# Reshaping a helical minibinder against FapR

A phenylalanine near the end of the target chain offered a binder two handles: an aromatic ring to lean against and a backbone available for hydrogen bonding. It belongs to the AraC/XylS-type helix-turn-helix domain of FapR, a transcriptional activator from Escherichia coli.

Target sequence: ERIVTLLFSDLTRKWKLSDIAEEMHISEISVRKRLEQECLNFNQLILDVRMNQAAKFIIRSDHQIGMIASLVGYTSVSYFIKTFKEYYGVTPKKFEIG

Starting binder, 69 residues: SPEEAAERKREIRERYQRSMEKIADAFAEAIREVKSAEEFKKLRERIQTLIQEAMEDYQREMEEVARSQ

Predicted complex (target, then binder):
Amino acid sequence: ERIVTLLFSDLTRKWKLSDIAEEMHISEISVRKRLEQECLNFNQLILDVRMNQAAKFIIRSDHQIGMIASLVGYTSVSYFIKTFKEYYGVTPKKFEIG
Amino acid sequence: SPEEAAERKREIRERYQRSMEKIADAFAEAIREVKSAEEFKKLRERIQTLIQEAMEDYQREMEEVARSQ
């Protein structure tokens, strides 16, 4: 089962490498080696999944940005807003409103 | 008429929302099939372009409604 599939299986979970290892029943070193062998960066995968989840929440559901930040694993709303803007080129509010 | 303008704006907004939903859905599908860092970079760049285009279309259509008033 691919690591990306696991990340998408729990939209609210704040995934760490150790969580992936636990769910897959292998060591953290083995998870890291799999990522290296596939030329994937774990932090980038998390970012891609979180940003996709955030975009869906913004478009399809209640648009309280602070709640959305928490739901996709951010403790700082301002950091979430900055990260979202860097990722998509627009703030979460602009993304929602157009 | 103000009522016609409001109706046009609602239609334009609904189209924008549908476009953004399609982009997000395609992104989710593509993430599951990406095999390398290079493919992720290309995917992110394409998504950013699609979002920018959808926003530009939205802004242009809204400006047209405002101008027609």

Every structure and binding outcome here was predicted computationally, and none was measured.

The binder laid two helices across a site running from target F8, past D48, Y87 and Y88, to that phenylalanine, F95. Each variant was built from the best design so far, the current lead, and compared with it.

## R13E and F40I

The variant with R13E in helix 1 and F40I in helix 2 was predicted to bind more weakly than the starting design, which remained the lead. Binder R13 had hydrogen-bonded to the backbone of target E96 and I97, whereas glutamate found no steady partner. Binder F40 had touched target L40, L45 and D48, but the smaller isoleucine reached only L40. Either loss could have mattered.

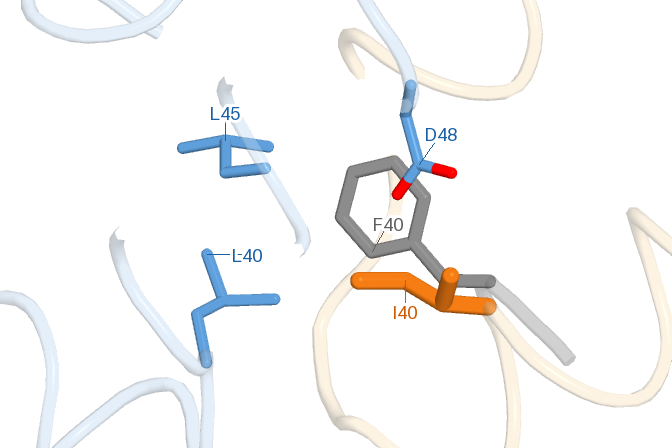
F40I, with the old side chain in gray, the new one in orange and target L40, L45 and D48 in blue. Dashes in these pictures mark polar contacts in a single prediction; the text follows the consensus of the predictions, so the two can differ.

## I31L and Q59E

With I31L in helix 1 and Q59E in helix 2, computed binding went up, and both replacements were kept. Leucine retained target F8, D48 and N52 while giving up V4. Binder Q59 had only grazed target K94, but glutamate formed a salt bridge with it. That pairing, and another between binder E21 and target R60, may have outweighed the contacts that binder R13 lost.

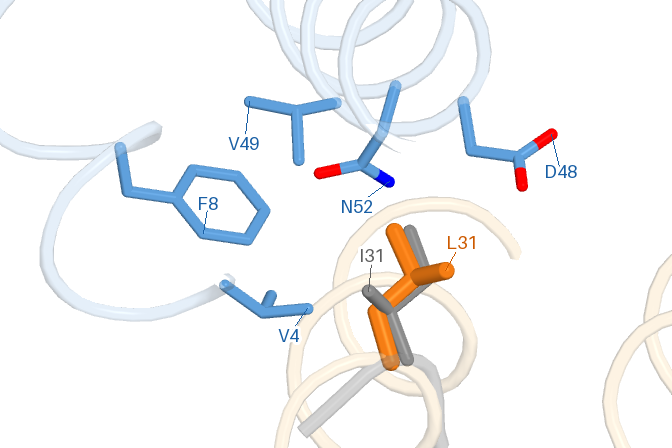
I31L beside target V4, F8, D48 and N52.

## I51R and Y58L

I51R and Y58L, both in helix 2, scored level with the current lead and were not adopted. Arginine kept isoleucine's contact with target Y88 but not F95. Leucine still touched target G98 but lacked tyrosine's hydrogen bond to the I97 backbone. New contacts along binder helix 1 may have compensated.

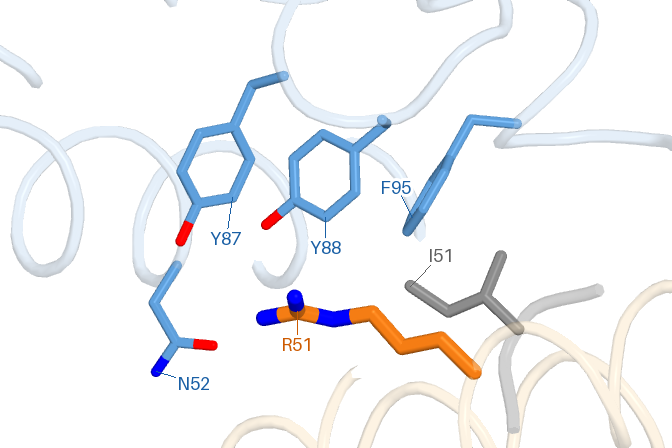
I51R near target Y87, Y88 and F95.

## Y16F and Y58L

Pairing Y16F in helix 1 with Y58L made binding far less likely, by the model. The two tyrosines had hydrogen-bonded to the target backbone at F95 and I97, which neither new side chain could do, and the variant could not be placed reliably. Since Y58L had been tolerated alongside I51R, suspicion fell on Y16F or the combined loss.

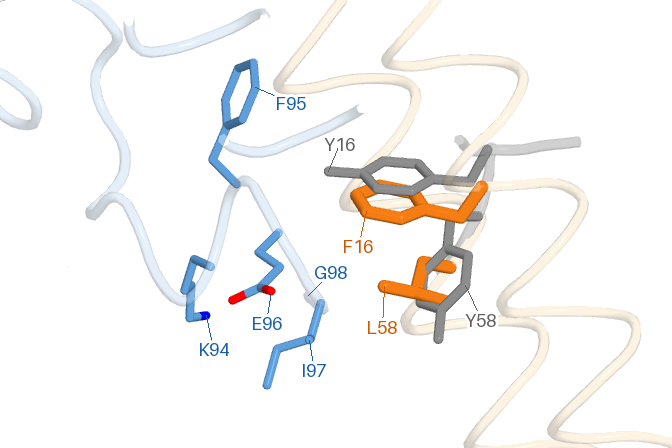
Y16F and Y58L beside target F95, I97 and G98.

## Y16F and Y58F

Y16F with Y58F came out far behind in the prediction. Both rings were preserved and only their hydroxyls removed, yet again no dependable binding arrangement emerged. Aromatic bulk apparently could not substitute for hydrogen bonds to the end of the target chain.

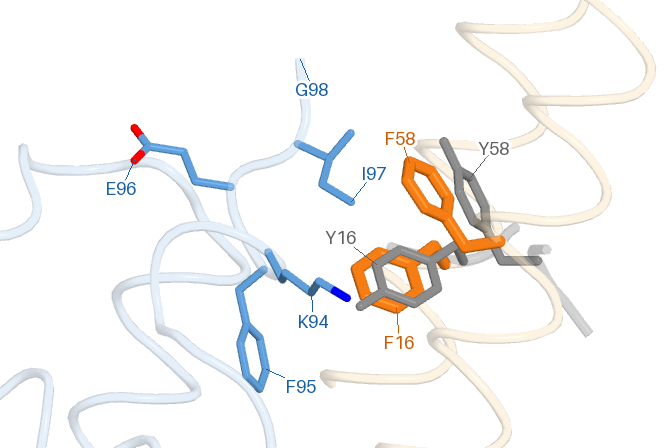
Y16F and Y58F alongside target K94 through G98.

## A24G and R32N

Computed binding dropped sharply with A24G and R32N in helix 1. Binder A24 had made a backbone hydrogen bond to target N52, and binder R32 had rested against target F8. The variant's placement was uncertain, but glycine may have loosened the helix, and asparagine offered less hydrocarbon to the ring.

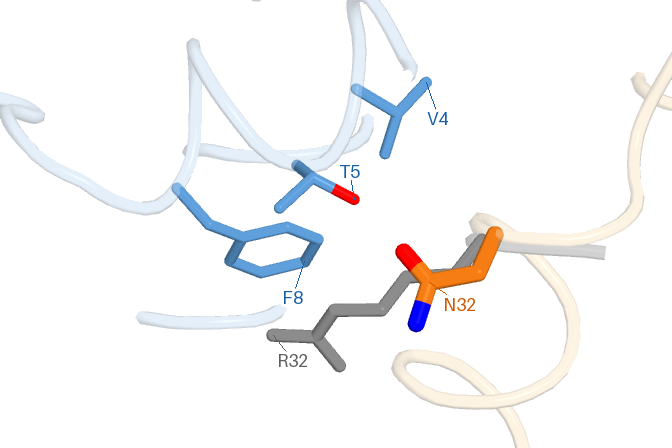
R32N near target V4, T5 and F8, with the variant laid onto the earlier design's pose.

## A24L and V34Q

A24L, together with V34Q in the connecting loop, was predicted to bind more tightly and became the current lead. Leucine kept the backbone hydrogen bond to target N52 and added contacts with A55, K56 and F95, plausibly filling space that alanine had left empty. Glutamine lost valine's backbone hydrogen bond to target R2 and only brushed the surface. Neither replacement was tested alone.

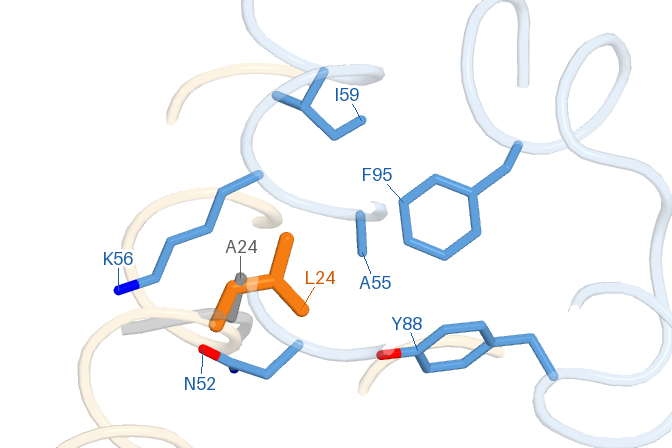
A24L among target N52, A55, K56 and F95.

## Y16M and A28L

The helix 1 replacements Y16M and A28L scored below the current lead. Methionine touched target I97 but lost tyrosine's hydrogen bond to the F95 backbone, while leucine met target F8 as alanine had. The binder also shifted, separating its L24 from target F95 and its L31 from target F8. This was consistent with binder Y16 helping to hold the helix in position.

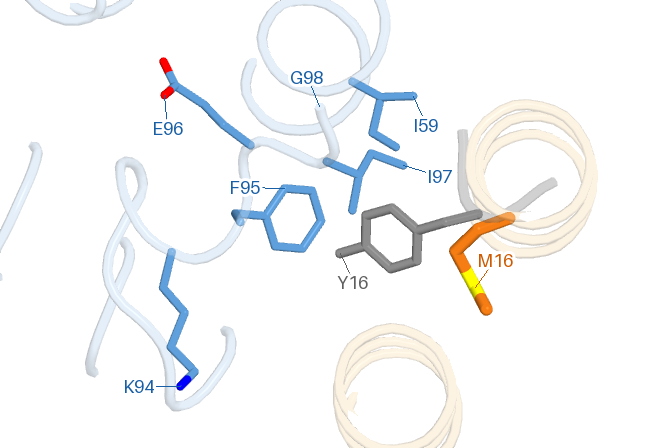
Y16M near target I59, F95 and I97.

## L31E and R32K

With L31E and R32K, late in helix 1, the binder was predicted to bind much more weakly. Glutamate kept leucine's neighbors, target F8 and D48, but brought a negative charge close to that aspartate, probably causing repulsion. Lysine touched target T5 and F8 without arginine's backbone hydrogen bond to E1.

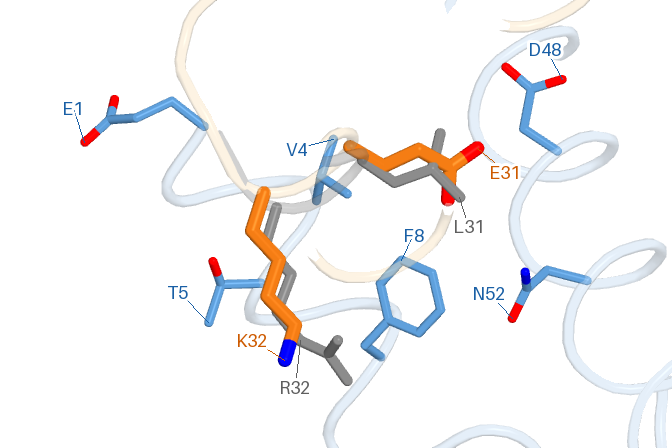
L31E and R32K with target E1, T5, F8 and D48.

## A28N and R32W

A28N with R32W came out behind in the prediction. Binder A28 had sat against target F8, which the polar asparagine hardly touched. Tryptophan spread over target V4, T5 and F8, but binder F40 lost target L45 and binder Q48 lost target Y88. Extra bulk in one place may have disturbed the fit elsewhere.

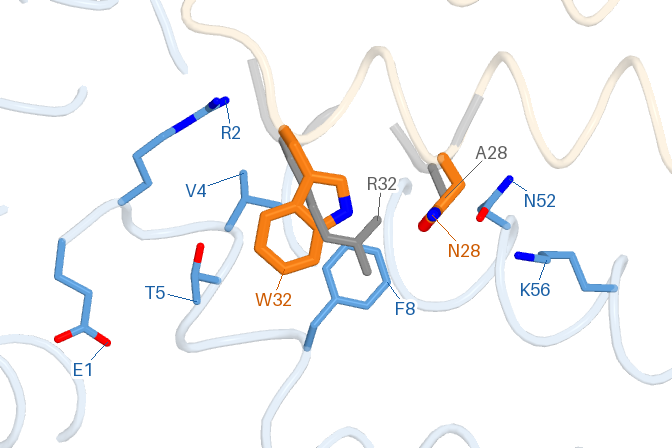
R32W and A28N near target V4, T5, F8 and N52.

## L31S and R44Y

Combining L31S with R44Y in helix 2 sent computed binding steeply down, leaving no trustworthy complex to inspect. Serine presumably gave up leucine's hydrophobic contact with target F8, and tyrosine could not reproduce the salt bridge from binder R44 to target D48.

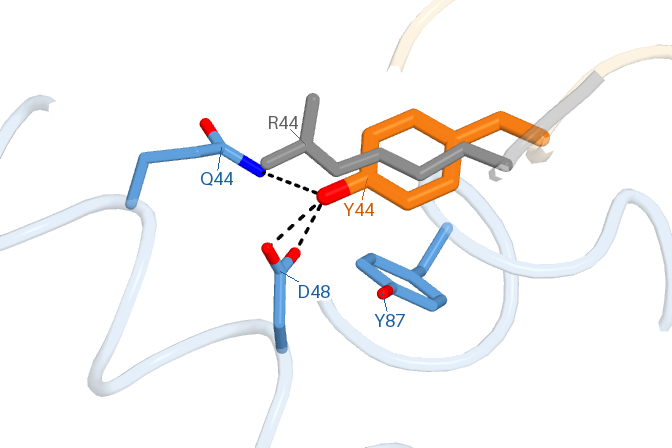
R44Y beside target Q44, D48 and Y87.

## A28V and L31E

The A28V and L31E variant was far less likely to bind, by the model. Both original residues had touched target F8, and no reliable placement emerged for their replacements. As the second large setback involving L31E, this suggested that an acid suited the neighborhood of target D48 poorly, although valine could have contributed.

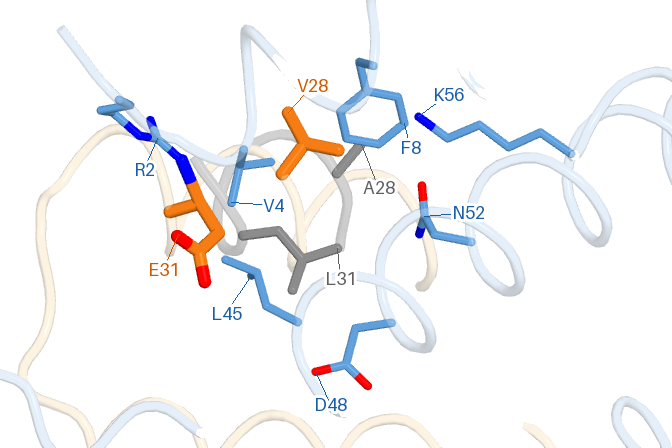
L31E and A28V near target F8, D48 and N52.

## Y58F and E59D

Y58F and E59D left computed binding essentially unchanged, and the current lead stayed. Phenylalanine lost the hydrogen bond but still lay against target I97 and G98, and aspartate preserved the salt bridge to target K94. The hydroxyl of binder Y58 thus seemed dispensable while binder Y16 was present.

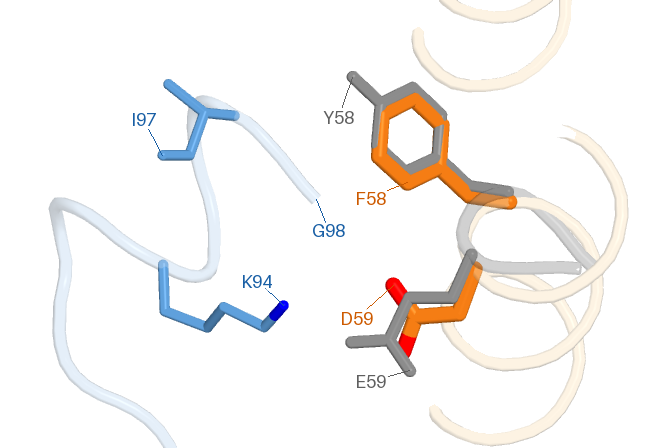
Y58F and E59D with target K94, I97 and G98.

## R13E and A37G

R13E, with A37G at the start of helix 2, scored above the current lead, and both were carried forward. Binder R13 no longer had a lasting target contact, and glutamate made none either. Glycine kept alanine's backbone hydrogen bond with target E38 and lost its contact with C39. These contacts did not explain the gain.

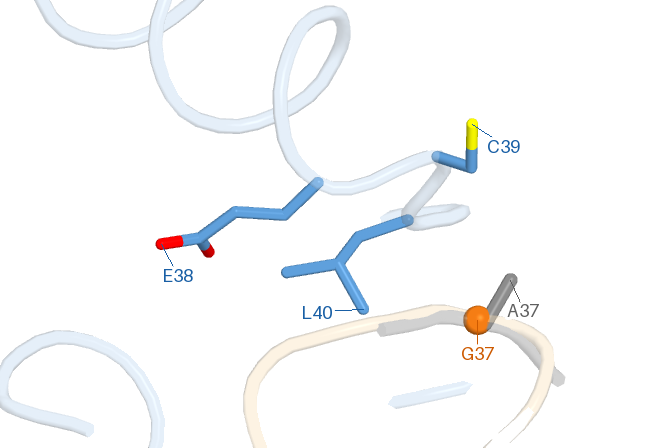
A37G beside target E38, C39 and L40.

## E21A and Y58V

E21A in helix 1 with Y58V came out about even in the prediction and was set aside. Alanine largely withdrew from target I59, valine kept target G98 but not I97, and the salt bridge to target K94 disappeared. Binder Y16 gained contacts with target I59, F95 and I97, perhaps offsetting those losses.

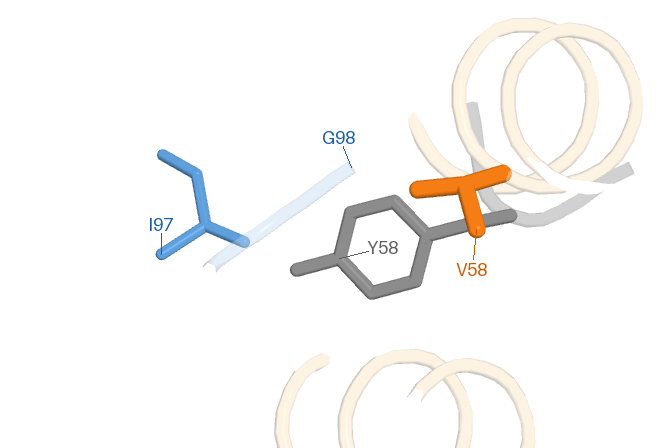
Y58V next to target I97 and G98.

## F27L and E59I

F27L in helix 1 with E59I scored far below the current lead. Binder F27 had spanned target N52 and Y87, whereas leucine reached only N52. Isoleucine lost the salt bridge to target K94. That bridge had vanished in the previous variant without a net penalty, so the missing ring may have mattered more, though neither replacement was isolated.

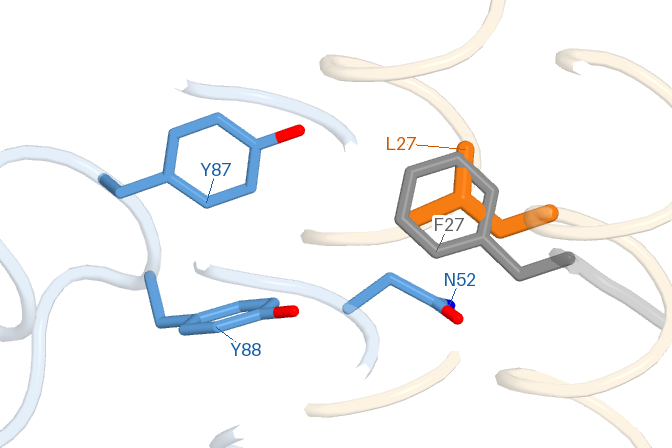
F27L near target N52, Y87 and Y88.

## R44Q and Q48L

The helix 2 pair R44Q and Q48L was predicted to bind far more weakly. Binder R44 had formed a salt bridge with target D48, and binder Q48 had hydrogen-bonded to the backbone of target Y87. Glutamine lacked the charge and leucine the polar group, which may explain why the variant found no convincing position.

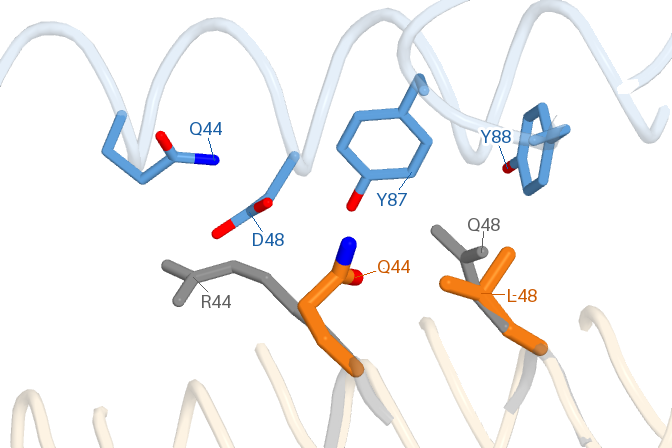
R44Q and Q48L near target Q44, D48, Y87 and Y88, with the variant laid onto the earlier design's pose.

## The final design and what FapR wants

The best design carried R13E, A24L, I31L, V34Q, A37G and Q59E, and came out far ahead of the start in the prediction, with a confidently modelled interface.

Final sequence: SPEEAAERKREIEERYQRSMEKILDAFAEALREQKSGEEFKKLRERIQTLIQEAMEDYEREMEEVARSQ

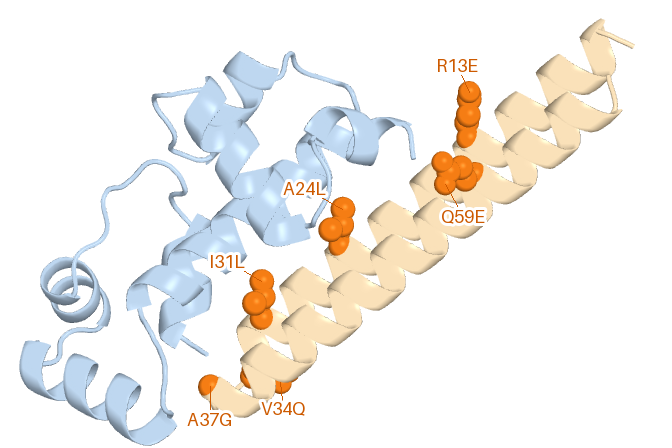
The final complex, with the target in pale blue, the binder in pale orange and side chains that differ from the start as orange spheres.

Because replacements came in pairs, individual roles remained inferences. Around target F95, the predictions favored a hydrogen-bonding tyrosine at binder position 16 and a leucine at 24. Near target D48 and Y87, they favored an aromatic ring at binder position 27, a positive charge at 44 and a hydrogen-bond donor at 48. Toward target F8 and L45, they preferred the binder's small A28, hydrophobic L31, long R32 and bulky F40.

Binder position 58 accepted several hydrophobic side chains while Y16 remained, and either acid at 59 could pair with target K94. The predictions argued most strongly against removing both tyrosine hydroxyls, placing an acid at binder position 31, or giving up the polar contacts of binder R44 and Q48 together.